# An antibody Fv against a ComEA family DNA-binding protein

Target, a ComEA family DNA-binding protein from Actinomycetes (possibly a single domain): RARPARPTTGPAAGAGGGAGGSRPGTVNINTANAAALDQLPGVGPVTAEKIIAWRTQHGKFTRVDQLREVDGIGAKSYERMKDSVTVG

Starting design, with heavy (HC) and light (LC) chains each numbered sequentially: VH: EVQLVESGGVVVQPGGSLRLSCAASGFTLSDYTTSWVRQAPGKGLEWVSLIYPGGGLTYYADSVKGRFTISRDNSKNSLYLQMSSLRAEDTALYYCASRRLYRERGYYYYKEVWGKGTTVTVSS VL: DIQMTQSPSSLSASVGDRVTITCQASQVIIDTLNWYQQKPGKAPKLLIYDADILQTGVPSRFSGSGSGTDFTFTISSLQPEDIATYYCQQLNDFPYTFGPGTKVDIK

The predicted pose of the binder on its target:
Amino acid sequence: RARPARPTTGPAAGAGGGAGGSRPGTVNINTANAAALDQLPGVGPVTAEKIIAWRTQHGKFTRVDQLREVDGIGAKSYERMKDSVTVG
Amino acid sequence: EVQLVESGGVVVQPGGSLRLSCAASGFTLSDYTTSWVRQAPGKGLEWVSLIYPGGGLTYYADSVKGRFTISRDNSKNSLYLQMSSLRAEDTALYYCASRRLYRERGYYYYKEVWGKGTTVTVSS
Amino acid sequence: DIQMTQSPSSLSASVGDRVTITCQASQVIIDTLNWYQQKPGKAPKLLIYDADILQTGVPSRFSGSGSGTDFTFTISSLQPEDIATYYCQQLNDFPYTFGPGTKVDIK
């Protein structure tokens, strides 16, 4: 009748979602490491490094749309990933 | 008024070293991604190097990697390019350019500032 | 490295003509592509960023489009002050390569 909720397939990484991609459909852009960020649509190792650089400079992301301020993330790239990320 | 001013370009012999400077006024350079872009006489634009805000991360074109070092001095609001092992093909007008995308009242604004360039000539 | 090509390398057109320049990337980029105008003796000026977003203060006759590997820059009605060389630049991966440029003249 009711479908079971889709379980998280990995063990907890110790951070609130996003690390290693353990939460369904979201990556926490404030706590995710480069490997987890690299899994986002349109994000390779260089863009993942840029995301980490941005949060280091600013302390943290307070809104998901601040990804657009990251060098190399354009408007369309952001739209492709916005539903896959969270700030926590 | 925002401005970038490059300096330090001179004639230098192959194998020599040179430091270029880029002074920013009207904005805080460390809030911007800042690049060196060069243009050889009669040729197109070539991206050379970049430093991110906060001063942590630097990147280089393959043609200059290992020979050029980009750096920033926040107390002087200035960017530098230390060049060594200079070659004839490094002869160019060197621009610095700063850019930042920021959000204000729900809208995004792209700010980009270019200097007028400083000429480096590598010649015997 | 992502190589950028541009077509044509040069063109001449009359005032009022529609001018189209294409830029092609050797690898897929989504939309992190800028278009610059450079007049002789001047620094480049940004016209279009993220493939199709017009920079503040740039006349609306300039536009951009495309995604993936194929990008187009258009001047809807060429003006005398548009004589310049136009460059695309990808900002997807380092090095942030420019296209070779397209020289636009008035005939």
């Amino acid at each position: 009748r009711a479908r079971p909720a889709r379980p998280t397939t990995g063990p907890a990484a110790g951070a609130g979602g996003g690390a290693g991609g353990s939460r369904p459909g979201t990556v926490n852009i404030n706590t995710a490491n480069a490997a987890a960020l690299d899994q986002l649509p349109g994000v390779g190792p260089v863009t993942a490094e840029k995301i980490i650089a941005w949060r280091t400079q600013h302390g943290k992301f307070t809104r998901v749309d601040q990804l657009r301020e990251v060098d190399g993330i354009g408007a369309k790239s952001y739209e492709r990933m916005k539903d896959s990320v969270t700030v926590g | 008024e925002v401005q970038l001013v490059e300096s330090g370009g001179v004639v230098v012999q192959p194998g020599g070293s040179l430091r270029l400077s880029c002074a920013a006024s009207g904005f805080t350079l460390s809030d911007y991604t800042t690049s060196w872009v060069r243009q050889a006489p009669g040729k197109g634009l070539e991206w050379v190097s970049l430093i991110y805000p906060g001063g942590g991360l630097t990147y280089y074109a393959d043609s200059v990697k290992g020979r050029f070092t980009i750096s920033r001095d926040n107390s002087k609001n200035s960017l530098y390019l230390q060049m060594s092992s200079l070659r004839a093909e490094d002869t160019a007008l060197y621009y610095c350019a700063s850019r930042r995308l920021y959000r204000e009242r729900g809208y995004y604004y792209y700010k980009e500032v270019w200097g007028k360039g400083t000429t480096v000539t590598v010649s015997s | 490295d992502i190589q950028m090509t541009q077509s044509p390398s040069s063109l001449s057109a009359s005032v009022g003509d529609r001018v189209t320049i294409t830029c092609q990337a050797s690898q897929v980029i989504i939309d992190t592509l800028n278009w610059y105008q450079q007049k002789p003796g001047k620094a480049p000026k940004l016209l279009i960023y993220d493939a199709d977003i017009l920079q503040t203060g740039v006349p609306s006759r300039f536009s951009g489009s495309g995604s993936g590997t194929d990008f187009t820059f258009t001047i809807s009605s060429l003006q005398p002050e548009d004589i310049a060389t136009y460059y695309c630049q990808q900002l997807n991966d380092f090095p942030y390569t420019f296209g070779p440029g397209t020289k636009v003249d008035i005939k």

All structures and effects on binding described here are computed predictions, not measurements.

## HC R99Y + LC I53F

With HC R99Y + LC I53F in place, the binder is predicted to fall far short of the starting design. HC Arg99, in CDR-H3, originally forms a salt bridge with target Asp71, while LC Ile53, in CDR-L2, only grazes target Arg68 and Ala75. The candidate cannot be placed reliably on the target. Losing the charge pair is a plausible cause, though the two mutations are not separated.

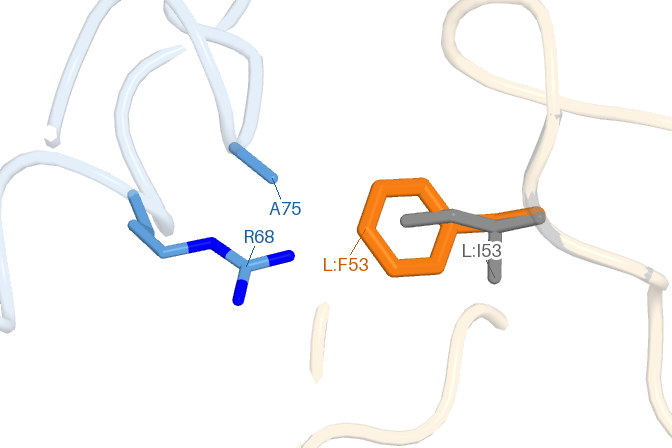
LC I53F overlaid on the earlier pose, with the old side chain gray, the new one orange, and target Arg68 and Ala75 blue. In every panel, a dashed line is a polar contact in that particular model; the description keeps to bonds found in a majority of the models.

## HC S30N + LC D93E

With HC S30N + LC D93E, predicted affinity falls. Both sites are peripheral: HC Ser30 in CDR-H1 brushes target Gln57, and LC Asp93 in CDR-L3 brushes target Val46. Each side chain grows, and no dependable pose emerges. Such faint original contacts do not explain the loss.

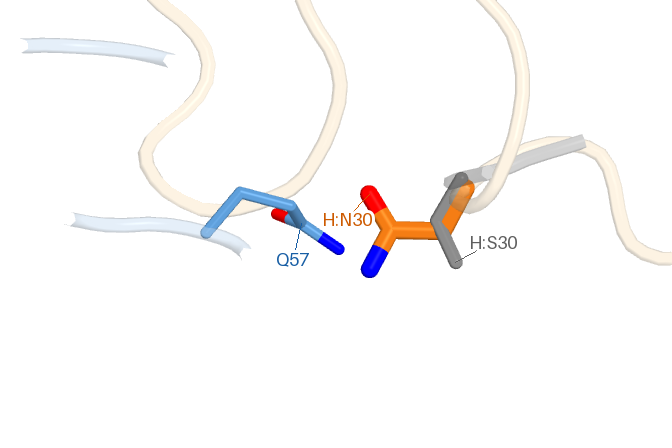
HC S30N overlaid on the earlier pose, beside target Gln57.

## HC Y52D

The computed verdict on HC Y52D is improved binding, and this candidate becomes the working design. The CDR-H2 tyrosine lies against target Lys50 and Asp71, whereas aspartate scarcely reaches target Ala53. HC Leu57 now meets target Lys50, and HC Arg103 settles against target Asp65. Two hydrogen bonds disappear, from the HC Gly54 backbone to target Gln57 and from HC Tyr108 to the target Asp65 side chain. A small acid may relieve crowding or complement the nearby lysine, although no salt bridge to it appears.

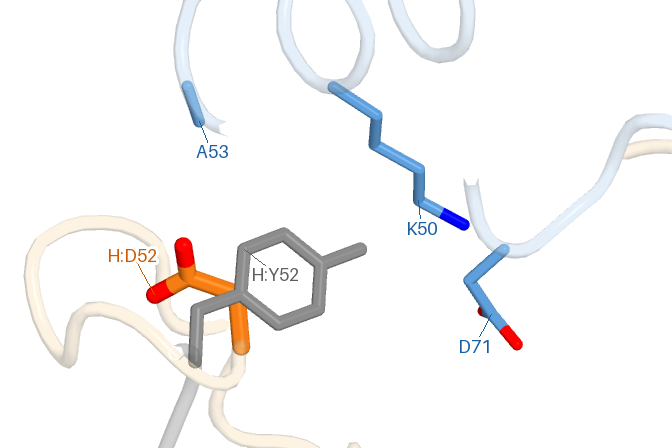
HC Y52D with target Lys50, Ala53 and Asp71.

## HC P53I

Predicted affinity after HC P53I stands below that of the working design. The CDR-H2 proline hardly touches target Gln57, while isoleucine rests against both Gln57 and Trp54 of the target. Added contact does not account for a decline; the proline ring may help hold the loop in a useful shape.

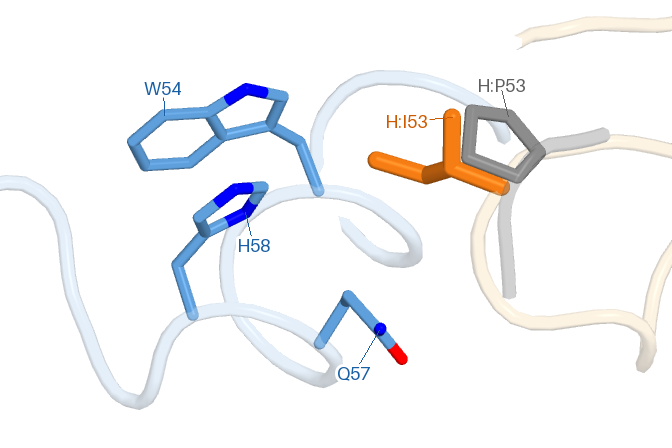
HC P53I with target Trp54, Gln57 and His58.

## HC D52W + HC R99Y

For HC D52W + HC R99Y, the predicted effect on binding is strongly unfavorable. Bulk returns to HC position 52, and HC position 99 loses the charge that pairs with target Asp71. No reliable pose results. Both candidates containing HC R99Y fare very poorly, which suggests that the salt bridge matters, but crowding by tryptophan could also contribute.

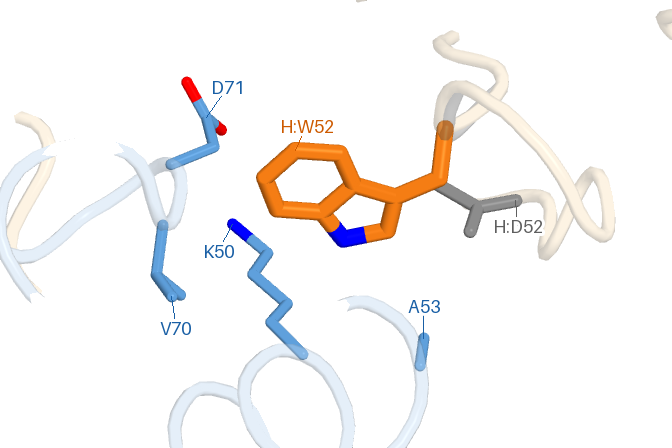
HC D52W overlaid on the earlier pose, with target Lys50, Ala53, Val70 and Asp71.

## HC Y102V

With HC Y102V in place, the binder is expected to underperform the working design. This CDR-H3 tyrosine only skims target Glu69, and valine makes no lasting contact. Packing is also lost between HC Thr33 and target Asp71, and between HC Arg103 and target Asp65. The ring may therefore serve to position other binder residues.

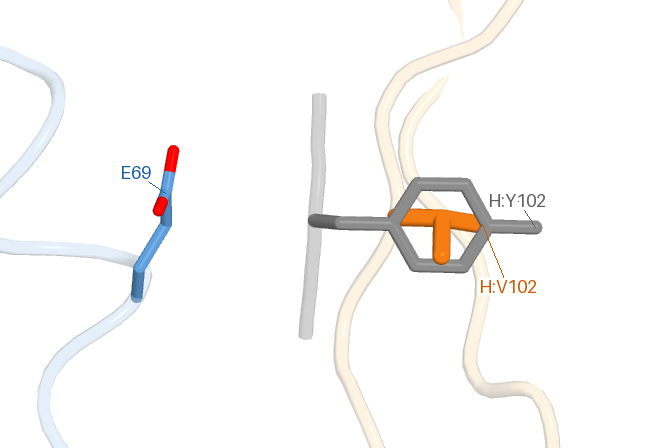
HC Y102V beside target Glu69.

## HC Y108V

With HC Y108V, modelled affinity drops. HC Tyr108, in CDR-H3, hydrogen-bonds to the backbone of target Asp65 and lies against target Arg68. Valine keeps neither contact, and LC Thr32 also parts from target Gly72. A short, branched side chain probably lacks the reach and flat face that a ring offers to arginine.

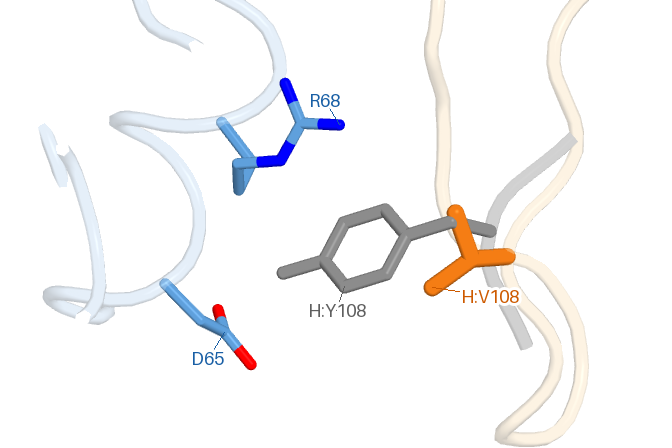
HC Y108V with target Asp65 and Arg68.

## HC G54S + LC T32I

The computed verdict on HC G54S + LC T32I is much weaker binding. Beforehand, HC Gly54 in CDR-H2 just reaches target Gln57, and LC Thr32 in CDR-L1 sits against target Gly72. Afterward, the pose is too uncertain to read. Serine might restrict the loop backbone, or isoleucine might be too bulky so close to the target main chain; neither effect is isolated.

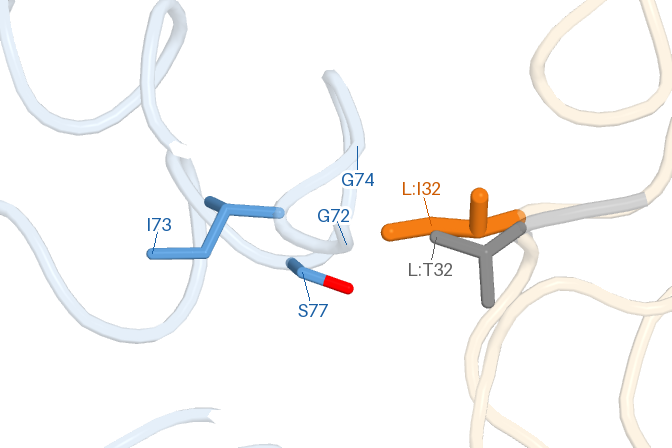
LC T32I overlaid on the earlier pose, with target Gly72, Ile73, Gly74 and Ser77.

## HC T33Y + LC Y96N

Predicted affinity after HC T33Y + LC Y96N stands above that of the working design, and both mutations are carried forward. In CDR-H1, tyrosine preserves threonine's packing against target Asp71 and adds a hydrogen bond to its backbone. In CDR-L3, asparagine gives up the hydrogen bonds of LC Tyr96 to target Lys50 and Asp71, with no steady replacement. Removing one ring near this aspartate may make room for the other, but the gain belongs to the pair.

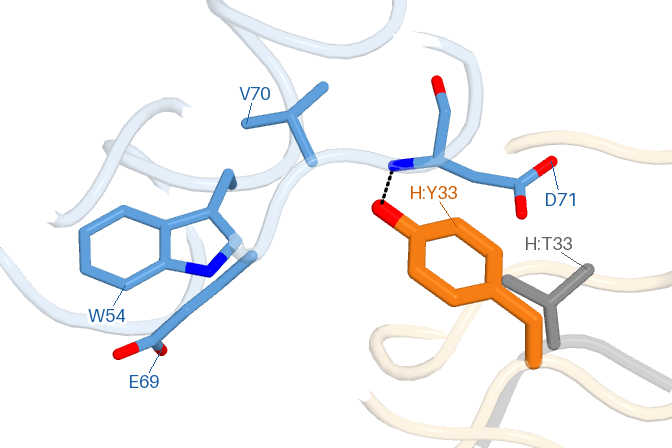
HC T33Y with target Trp54, Glu69, Val70 and Asp71.

## HC Y108W

For HC Y108W, the predicted effect on binding is favorable, and the mutation is kept. Tyrosine at this stage packs only against target Arg68, while tryptophan covers target Asp65 as well. The HC Gly54 backbone regains its hydrogen bond to target Gln57. In exchange, HC Arg103 loses packing against target Asp65, and LC Asp50 loses a salt bridge to target Arg68. The broader ring plausibly helps offset these losses.

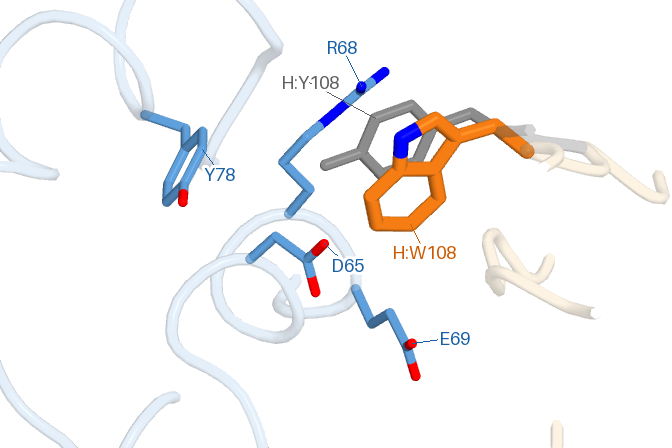
HC Y108W with target Asp65, Arg68, Glu69 and Tyr78.

## HC Y107S + LC F94M

With HC Y107S + LC F94M in place, the binder is predicted to outbind the working design, and replaces it. HC position 107, in CDR-H3, makes no persistent target contact with either side chain. LC Phe94, in CDR-L3, presses on target Val46 and Lys50, whereas methionine only grazes these and target Asp71.

Meanwhile, HC Tyr59 gains packing against target Glu49 and Lys50, LC Thr32 reaches target Ile73, and the HC Gly54 hydrogen bond disappears again. Flexible methionine may let its neighbors settle closer, though an indirect effect of the serine is also possible.

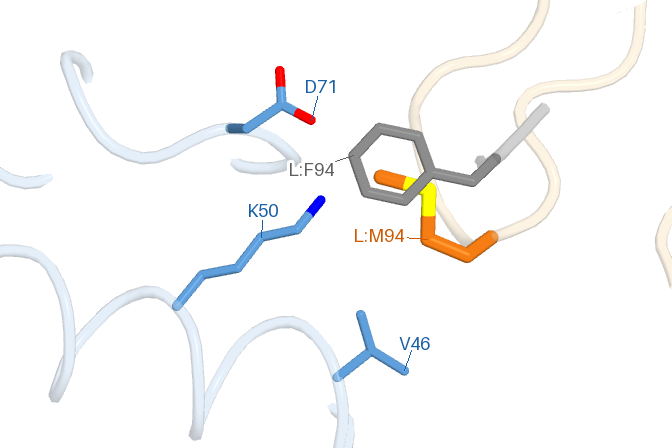
LC F94M with target Val46, Lys50 and Asp71.

## HC Y59R

With HC Y59R, predicted affinity falls. The CDR-H2 tyrosine spans target Val46, Glu49 and Lys50 and hydrogen-bonds to the glutamate. Arginine trades all of this for a salt bridge to the same glutamate. The charge pair apparently cannot replace a ring fitted against the helix.

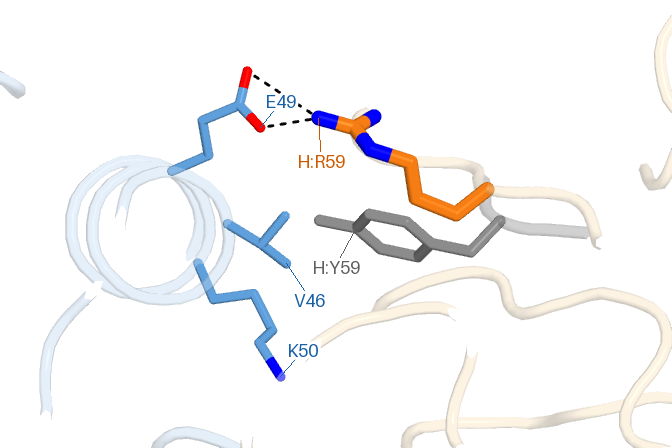
HC Y59R with target Val46, Glu49 and Lys50.

## HC W108Y

The computed verdict on HC W108Y is roughly steady binding, so tryptophan stays. It now covers target Asp65, Arg68 and Glu69, while tyrosine retains the arginine contact and hydrogen-bonds to the aspartate. HC Tyr59 also loses packing against target Glu49. The hydrogen bond may compensate for the smaller ring, and tryptophan's earlier advantage seems to depend on its surroundings.

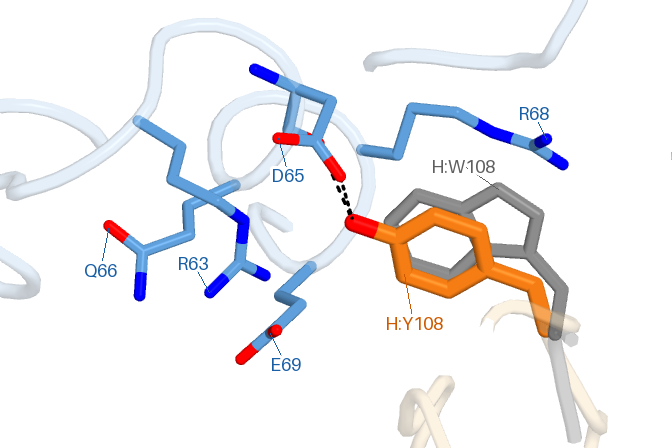
HC W108Y with target Arg63, Asp65, Gln66, Arg68 and Glu69.

## LC T32A

Predicted affinity after LC T32A stands about level with that of the working design, which keeps threonine. Alanine still touches target Gly72 but no longer reaches target Ile73. Neither that extra contact nor the hydroxyl seems essential.

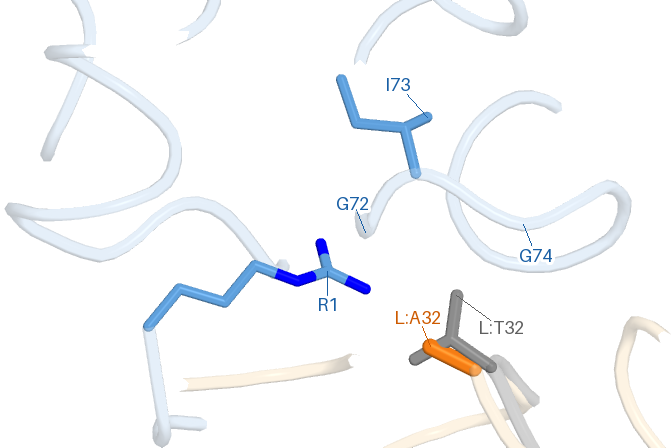
LC T32A with target Arg1, Gly72, Ile73 and Gly74.

## HC Y33F + HC L57I

For HC Y33F + HC L57I, the predicted effect on binding is strongly unfavorable. Phenylalanine still lies against target Asp71 but has no hydroxyl to bond with its backbone. In CDR-H2, leucine covers target Glu49, Lys50 and Ala53, while isoleucine, branching nearer the main chain, keeps only the glutamate. HC Tyr59 loses packing against that glutamate, although HC Gly54 recovers its bond to target Gln57. Either mutation, or both, could explain the decline.

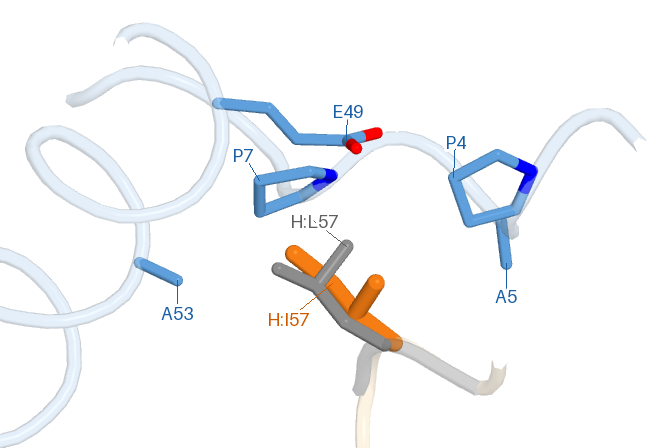
HC L57I with the old binder overlaid on the new pose, near target Pro4, Ala5, Pro7, Glu49 and Ala53.

## The resulting design

The best design carries HC T33Y + HC Y52D + HC Y107S + HC Y108W + LC F94M + LC Y96N. It is predicted to bind far better than the starting design, with a confidently modelled interface.

Its sequence: VH: EVQLVESGGVVVQPGGSLRLSCAASGFTLSDYYTSWVRQAPGKGLEWVSLIDPGGGLTYYADSVKGRFTISRDNSKNSLYLQMSSLRAEDTALYYCASRRLYRERGSWYYKEVWGKGTTVTVSS VL: DIQMTQSPSSLSASVGDRVTITCQASQVIIDTLNWYQQKPGKAPKLLIYDADILQTGVPSRFSGSGSGTDFTFTISSLQPEDIATYYCQQLNDMPNTFGPGTKVDIK

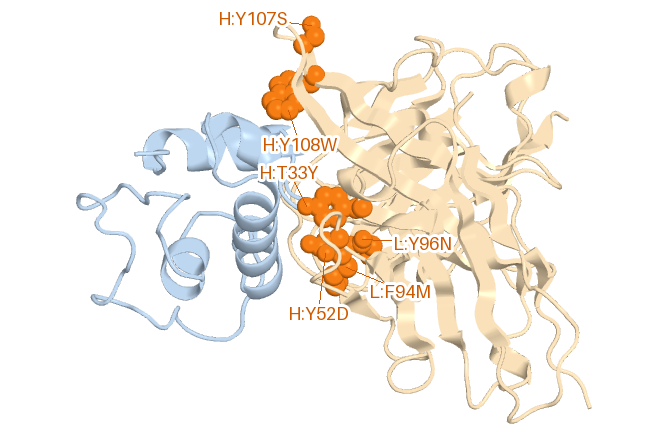
The final complex, with the target pale blue, the binder pale orange, and side chains that differ from the start as orange spheres.

## What this target wants from a binder

Around target Asp71, the predictions favor a positive charge at HC 99 and a hydrogen-bonding ring at HC 33, although the evidence for both comes from paired mutations. The target helix from Val46 to Ala53 is best served by packing from HC Tyr59 and, less certainly, HC Leu57. Target Arg68 favors an aromatic partner at HC 108, either tryptophan or tyrosine. Beside target Gly72, a small residue at LC 32 suffices.

Other contacts persist without being tested. HC Arg103 pairs with target Asp65 despite the like charge of target Arg63 nearby, and HC Leu101 lies against target Arg68. LC Asp31 and Asp50 hydrogen-bond to the target backbone around Ala75, while LC Asp50 and Asp52 pair with target Arg68 and Lys76, respectively. LC Ile30 covers target Lys76, Ser77 and Arg80.

The predictions disfavor valine in place of the rings at HC 102 and 108, isoleucine in place of HC Pro53, and trading the packing of HC Tyr59 for a lone salt bridge. They also caution against adding contact for its own sake: at HC 52, a small aspartate is preferred to a tyrosine that touches more of the target.